# Exploring a nanobody interface on the ribonuclease P protein

The surface this nanobody covers runs from a helix, across several beta strands, to a loop leading into another helix. It presents aromatic and aliphatic side chains flanked by positively charged arginines, and belongs to the protein component of ribonuclease P from Negativicutes.

Target sequence: MVKRFTLPKCGRLCQTKSFQAVYRSGKSYTNKLLVLYVLPNRSGKRRIGFAAGKRLGPAVVRNRLKRLLREAYRLHQGEILNGVDLVLVARQPLVKAGQAQTTKAFLEICSKAKLMAEKL

Starting nanobody: QVQLQESGGGLVQAGGSLTLSCAVSGLTSIIKANGWFRQAPGKEREFVAAIGRSDGYTYYTDSVKGRFTISRDNAKNTVFLQMNSLKPEDTAVYYCAARDIDDDEGLRYPNLYEYWGQGTQVTVSS

The predicted pose of the binder on its target:
């Protein structure tokens, strides 16, 4: 049986309880397109979840938004610090955004959250 | 720079009704969602209901579904909580809260609301 939306691979938040912990105890950062929730962890790894709320549209719209978020993360995940659990959430303006805008917004919000990997 | 003021609390017998009001003032254009929370003695503050400003979409905790209704009057910048079929377990201080973020995922968590009222007491006698 294939679990298409449970992510057995390292680096993804796979359980509802993990999402709830990030919302309950994490810190939020916003920009025009995105919300990013950040919760430091003790594992030293990085885990991320992607969310698009029901008020953003029907399932096809929400799945497209999650794909945009996931792709932005996939292409740039090596630039992000470890030791955090993250939830990346689409805002309403993302509905009309493309991949380039999503990726730019992702990198900007990670910088705002001081998650970009250091050079020093 | 956003201020919230609750009113309408009081003492009511079980089965009765109350309407809570929350006047929102200041920089109201930044508000994207409003919520009601409650805190009973000795318990953590818990989510009751929320409403999205632009779309009017509503959310309720399970224990109040069918009994409580959240609404918003955009012209008056006022949020309401209509509470029907009240039970002694509904006794709490009720807080109005507001967020400047429009995502659904944070609506039930008090730490994700930026603006709060002082609260109004609701007491439901048996």
């Amino acid at each position: 049986m294939v679990k298409r939306f449970t992510l057995p691979k390292c680096g993804r938040l796979c359980q509802t309880k993990s999402f709830q912990a990030v919302y309950r105890s994490g810190k939020s950062y916003t920009n025009k397109l995105l919300v990013l929730y950040v919760l430091p962890n003790r594992s030293g790894k990085r885990r991320i979840g992607f969310a698009a709320g029901k008020r953003l549209g029907p399932a096809v719209v929400r799945n497209r938004l999650k794909r945009l978020l996931r792709e932005a993360y996939r292409l740039h995940q090596g630039e992000i610090l470890n030791g955090v659990d993250l939830v990346l959430v689409a805002r309403q303006p993302l509905v009309k955004a493309g991949q380039a805008q999503t990726t730019k917004a992702f990198l900007e919000i990670c910088s705002k959250a001081k998650l970009m990997a250091e050079k020093l | 720079q956003v201020q919230l003021q609750e009113s309408g609390g009081g003492l009511v017998q079980a089965g009765g009704s109350l309407t809570l009001s929350c006047a929102v003032s200041g920089l109201t254009s930044i508000i994207k969602a409003n919520g009601w929370f409650r805190q009973a003695p000795g318990k953590e503050r818990e989510f009751v209901a929320a409403i999205g400003r632009s779309d009017g979409y509503t959310y309720y905790t399970d224990s109040v579904k069918g009994r409580f209704t959240i609404s918003r009057d955009n012209a008056k910048n006022t949020v309401f909580l209509q509470m029907n079929s009240l039970k002694p377990e509904d006794t709490a201080v009720y807080y109005c809260a507001a967020r400047d973020i429009d995502d659904d995922e944070g609506l039930r968590y008090p730490n994700l609301y930026e603006y709060w009222g002082q609260g109004t007491q609701v007491t439901v006698s048996s």

Residues are numbered sequentially along each chain, without an antibody numbering scheme. All structures and outcomes here are computed, and none has been tested experimentally.

Initially, the binder's CDR3 loop reaches across target Y23, Y37 and R91, while both CDR2 and CDR3 meet target R55. Each candidate carries one substitution and is compared with the parent sequence, the best design so far.

## D to E at position 104

Changing D to E at position 104, in CDR3, leaves predicted binding about the same. The longer acid still rests against target G53 and R55, but trades the salt bridge to R55 for hydrogen bonds to the target backbone at K54 and R55. Binder E105 also loses its hydrogen bond to target Y23 and its contact with V89. Gains and losses may cancel, and the parent sequence stays.

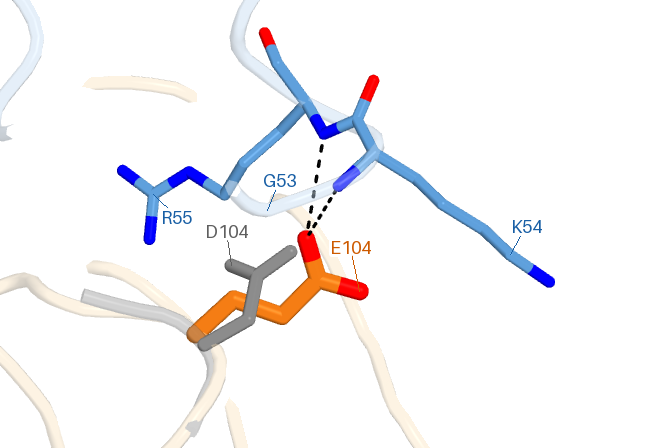
D to E at position 104 beside target G53, K54 and R55, with the old side chain gray, the new one orange and target residues blue. Each close-up shows one of several predicted models, with close polar atoms joined by dashes; some don't hold up in repeat predictions, and the text doesn't count them.

## N to L at position 111

With N to L at position 111, in CDR3, the candidate comes out far behind in the prediction. Asparagine hydrogen-bonds to the backbone of target Y23 and R24, which leucine's hydrocarbon side chain cannot do. That is a plausible cause, although the candidate yields no reliable pose to inspect.

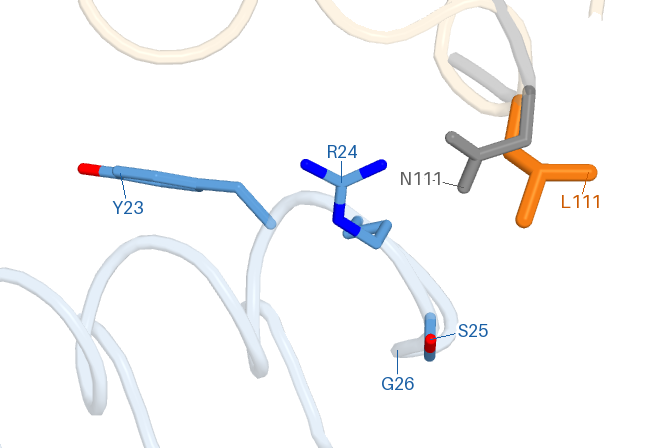
N to L at position 111, with target Y23, R24, S25 and G26.

## Y to H at position 109

Substituting Y to H at position 109, also in CDR3, is predicted to diminish binding sharply. Tyrosine lies against target Y23 and R24, and the smaller, more polar histidine may cover them poorly. The modelled complex is too uncertain to confirm this.

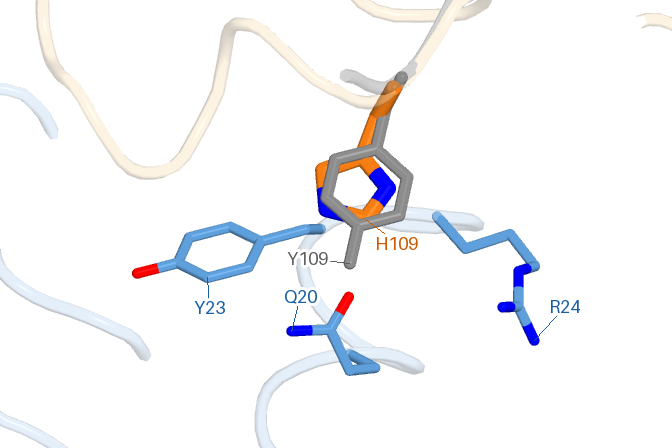
Y to H at position 109, near target Q20, Y23 and R24.

## G to F at position 52

G to F at position 52, in CDR2, comes out ahead in the prediction. Glycine makes no consistent contact, whereas phenylalanine settles against target R55. Aromatic rings pair well with arginine's flat guanidinium group and aliphatic stem, which may outweigh binder D104 losing its packing and salt bridge with R55. This candidate becomes the parent sequence.

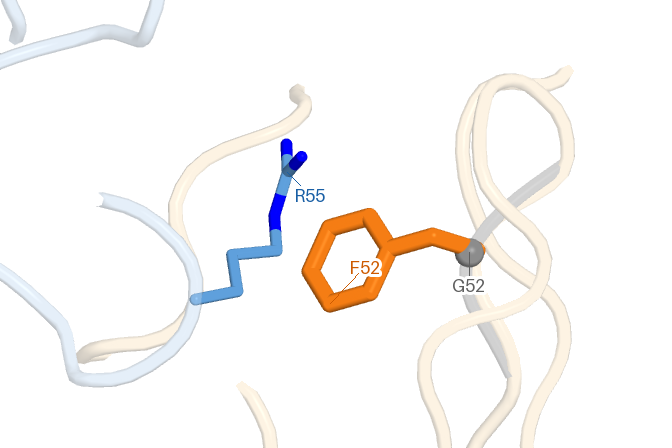
G to F at position 52 beside target R55, with the old binder laid onto the new pose.

## D to Y at position 103

The CDR3 substitution D to Y at position 103 is predicted to diminish binding. Like aspartate, tyrosine contacts target V35 and Y37 and hydrogen-bonds to Y37, but it no longer touches V89. Binder Y59 and D104 gain contact with target R55 without making up the difference. The long ring may fit awkwardly against these strands.

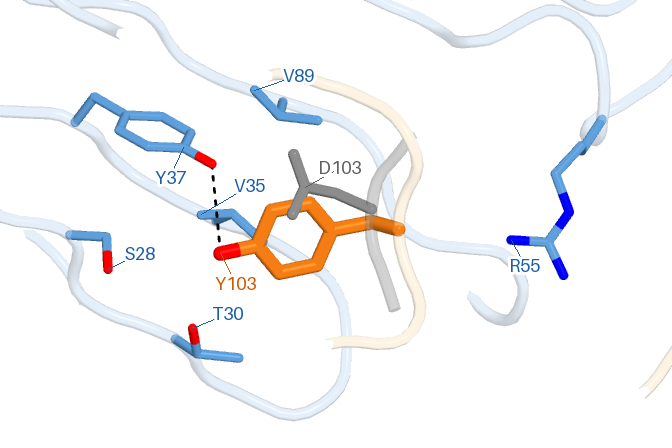
D to Y at position 103, with target S28, T30, V35, Y37, R55 and V89.

## Y to W at position 59

The prediction is essentially level for Y to W at position 59, in CDR2. Tyrosine only grazes target R55, while tryptophan leans on target K54, and binder D104 regains contact with R55. These shifts seem too peripheral to matter, and tyrosine stays.

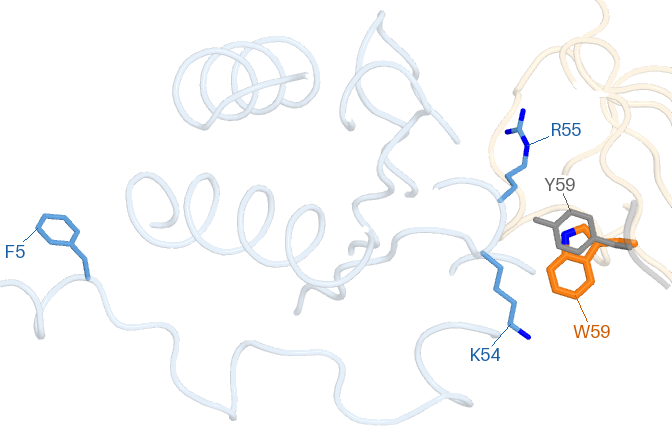
Y to W at position 59, near target F5, K54 and R55.

## D to F at position 102

D to F at position 102, in CDR3, puts the candidate far behind in the prediction. Aspartate forms a salt bridge with target R91, alongside a backbone hydrogen bond linking it to target R55. Phenylalanine removes the charge, a likely cost between arginines, but no dependable pose emerges to show the consequences.

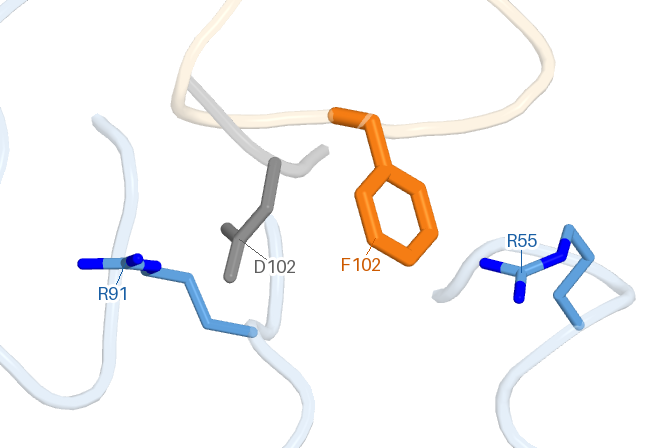
D to F at position 102, with target R55 and R91.

## D to I at position 103

Changing D to I at position 103 is predicted to boost binding greatly. Isoleucine gives up the hydrogen bond to target Y37, keeps contact with V35, Y37 and V89, and reaches R91. A branched hydrocarbon probably suits this largely nonpolar patch better than a charge that is costly to strip of water.

Nearby, binder D104 recovers its packing and salt bridge with target R55. Binder E105 loses its hydrogen bond to target Y23 but gains a backbone hydrogen bond with Y37. The parent sequence now carries F52 and I103.

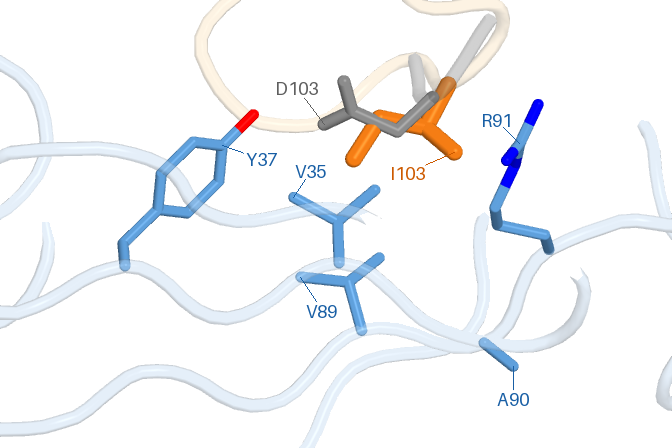
D to I at position 103, against target V35, Y37, V89, A90 and R91.

## Y to F at position 109

Y to F at position 109 makes little difference to predicted binding. Both rings lie against target Q20, Y23 and R24, suggesting that the ring matters and the hydroxyl is dispensable. Tyrosine is retained.

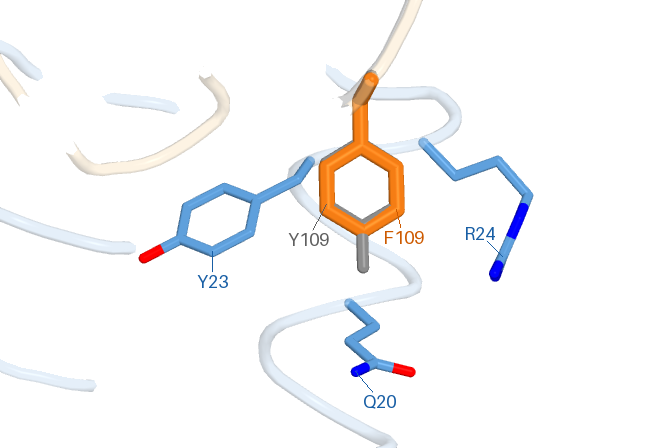
Y to F at position 109, beside target Q20, Y23 and R24.

## E to F at position 105

The candidate with E to F at position 105, in CDR3, comes out far behind in the prediction. Phenylalanine keeps glutamate's contacts with target Y23, A51 and V89 and adds packing against A52 and G53, but the hydrogen bonds with Y37 and the G53 backbone disappear.

Binder R99 also loses its hydrogen bond to target Y37, binder I103 leaves target R91, and binder D104 loses its salt bridge to target R55. Although binder Y109 gains a hydrogen bond to target Q20, the bulky ring appears to unsettle the loop's polar network.

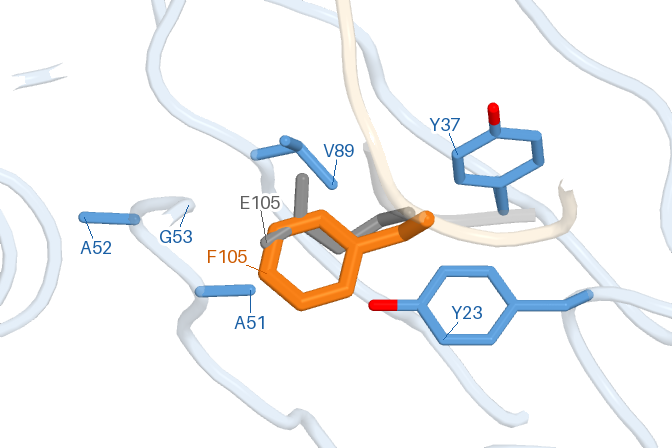
E to F at position 105, among target Y23, Y37, A51, A52, G53 and V89.

## N to F at position 111

A large drop in binding is predicted for N to F at position 111. In this parent sequence, asparagine hydrogen-bonds to the backbone of target Y23 and G26 and touches R24 and S25. Phenylalanine merely rests on Y23 and R24.

Binder R99 and E105 lose their hydrogen bonds with target Y37, and binder D104 loses its salt bridge, though it and binder Y59 now bond to the target R55 backbone. Together with the leucine result, this suggests that asparagine anchors the loop at the helix end.

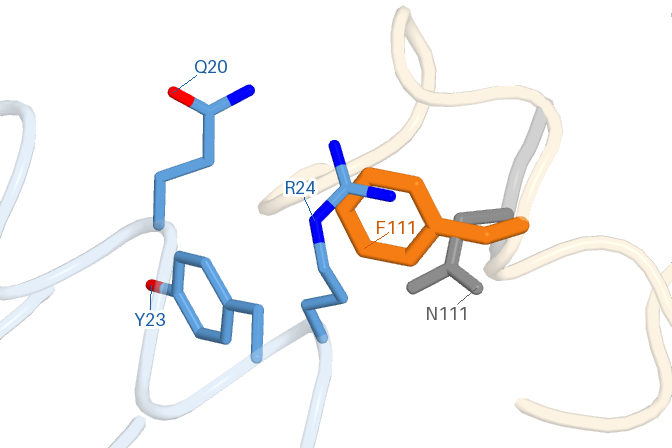
N to F at position 111 near target Q20, Y23 and R24, with the old binder laid onto the new pose.

## Y to W at position 59, alongside I103

On the current parent sequence, Y to W at position 59 leaves the prediction about level. Tyrosine brushes target R55, and tryptophan finds no lasting contact. Neither seems to contribute much, so tyrosine remains.

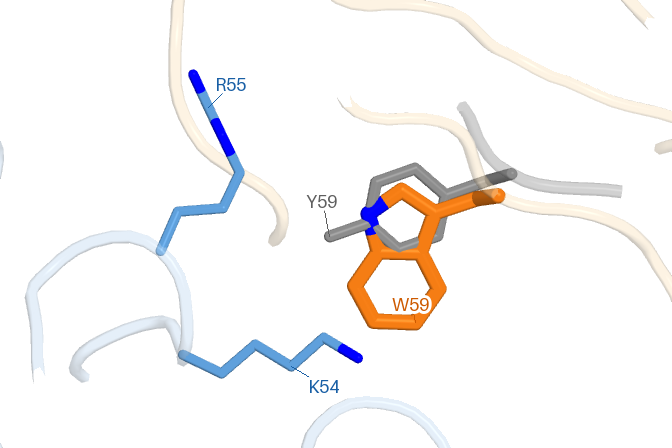
Y to W at position 59, with target K54 and R55.

## Y to S at position 109

Y to S at position 109 is predicted to diminish binding. Serine touches target Y23 and hydrogen-bonds to its backbone, but loses the ring's contacts with Q20 and R24. Binder N111 meanwhile loses its own bond to that backbone. The new bond apparently cannot replace broad coverage of the helix.

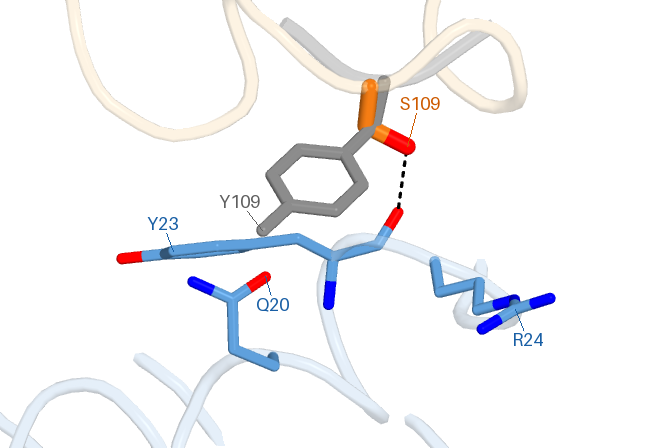
Y to S at position 109, near target Q20, Y23 and R24.

## D to Y at position 102

With D to Y at position 102, the candidate comes out behind in the prediction. Tyrosine contacts and hydrogen-bonds to target R55, but the salt bridge to R91 is gone, as is binder S54's hydrogen bond to R55. Both aromatic replacements tried here point toward a preference for the acid.

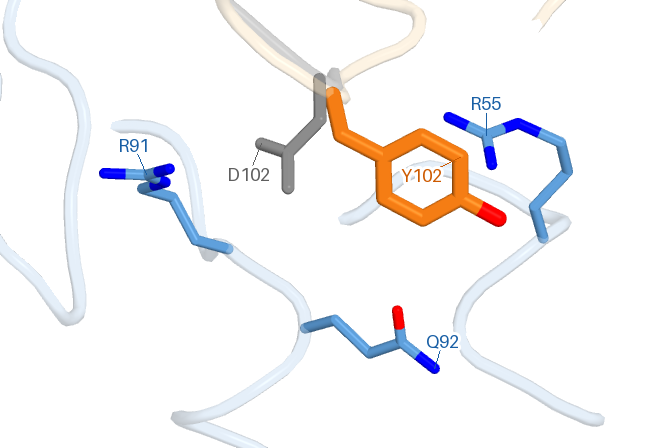
D to Y at position 102, with target R55, R91 and Q92.

## I to L at position 103

Substituting I to L at position 103 diminishes predicted binding. Leucine still meets target V35, V89 and R91 but misses Y37. Binder D102 shifts its salt bridge from target R91 to R55 and loses its backbone hydrogen bond. Because these side chains are isomers, the position of the branch probably governs the fit.

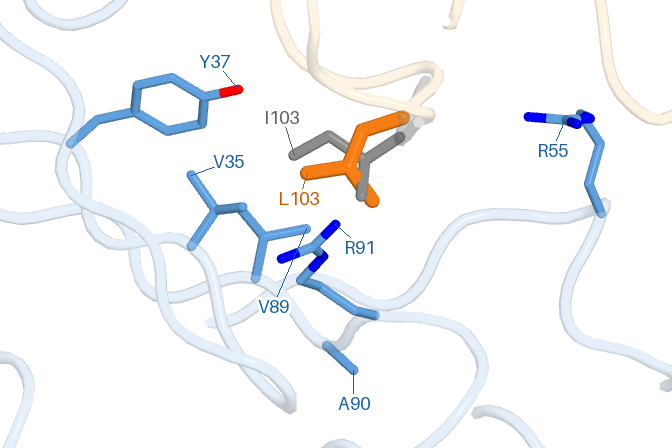
I to L at position 103, among target V35, Y37, R55, V89, A90 and R91.

## Y to H at position 109, alongside F52 and I103

On this parent sequence, Y to H at position 109 comes out behind in the prediction. Histidine touches target Y23 and hydrogen-bonds to Q20, but loses tyrosine's packing on Q20 and R24. As with serine, binder N111 loses its bond to the target Y23 backbone, so the larger ring may also support its neighbor.

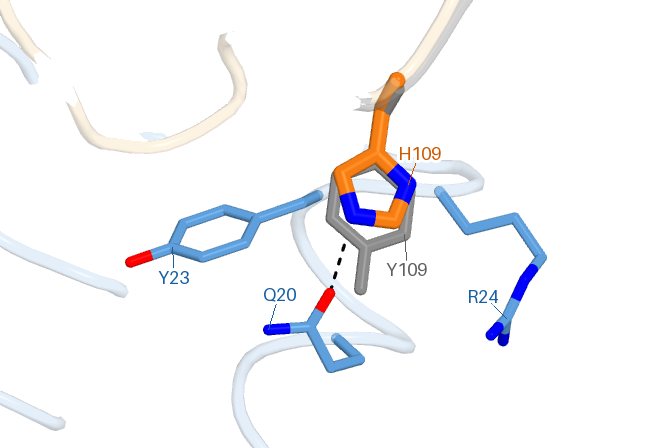
Y to H at position 109, beside target Q20, Y23 and R24.

## What the target wants from a binder

The best design combines G to F at position 52 with D to I at position 103. It comes out far ahead of the start in the prediction, with a confidently modelled interface.

Final nanobody: QVQLQESGGGLVQAGGSLTLSCAVSGLTSIIKANGWFRQAPGKEREFVAAIFRSDGYTYYTDSVKGRFTISRDNAKNTVFLQMNSLKPEDTAVYYCAARDIDIDEGLRYPNLYEYWGQGTQVTVSS

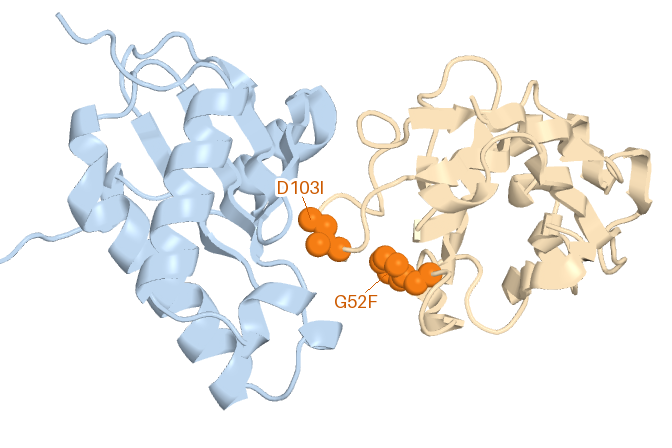
The whole final complex, with the target pale blue, the binder pale orange and side chains that differ from the start as orange spheres.

The predictions favor isoleucine at binder position 103 on the patch formed by target V35, Y37, V89 and R91, and phenylalanine at binder position 52 against target R55. At binder position 109, they favor a six-membered aromatic ring, tyrosine or phenylalanine, covering target Q20, Y23 and R24.

They also favor keeping the binder's polar anchors: D102 paired with target R91, E105 bonded to target Y37 and G53, and N111 on the backbone at the helix end. Binder positions 59 and 104 tolerate the conservative changes tried. Binder S54, D55, Y57, R99 and L112 make contacts too, but their importance is untested.

The changes to avoid, according to the predictions, are bulky or nonpolar replacements for those anchors, serine or histidine at position 109, and tyrosine or leucine at position 103. Added hydrophobic surface appears to help only where its shape fits and the surrounding polar network largely survives.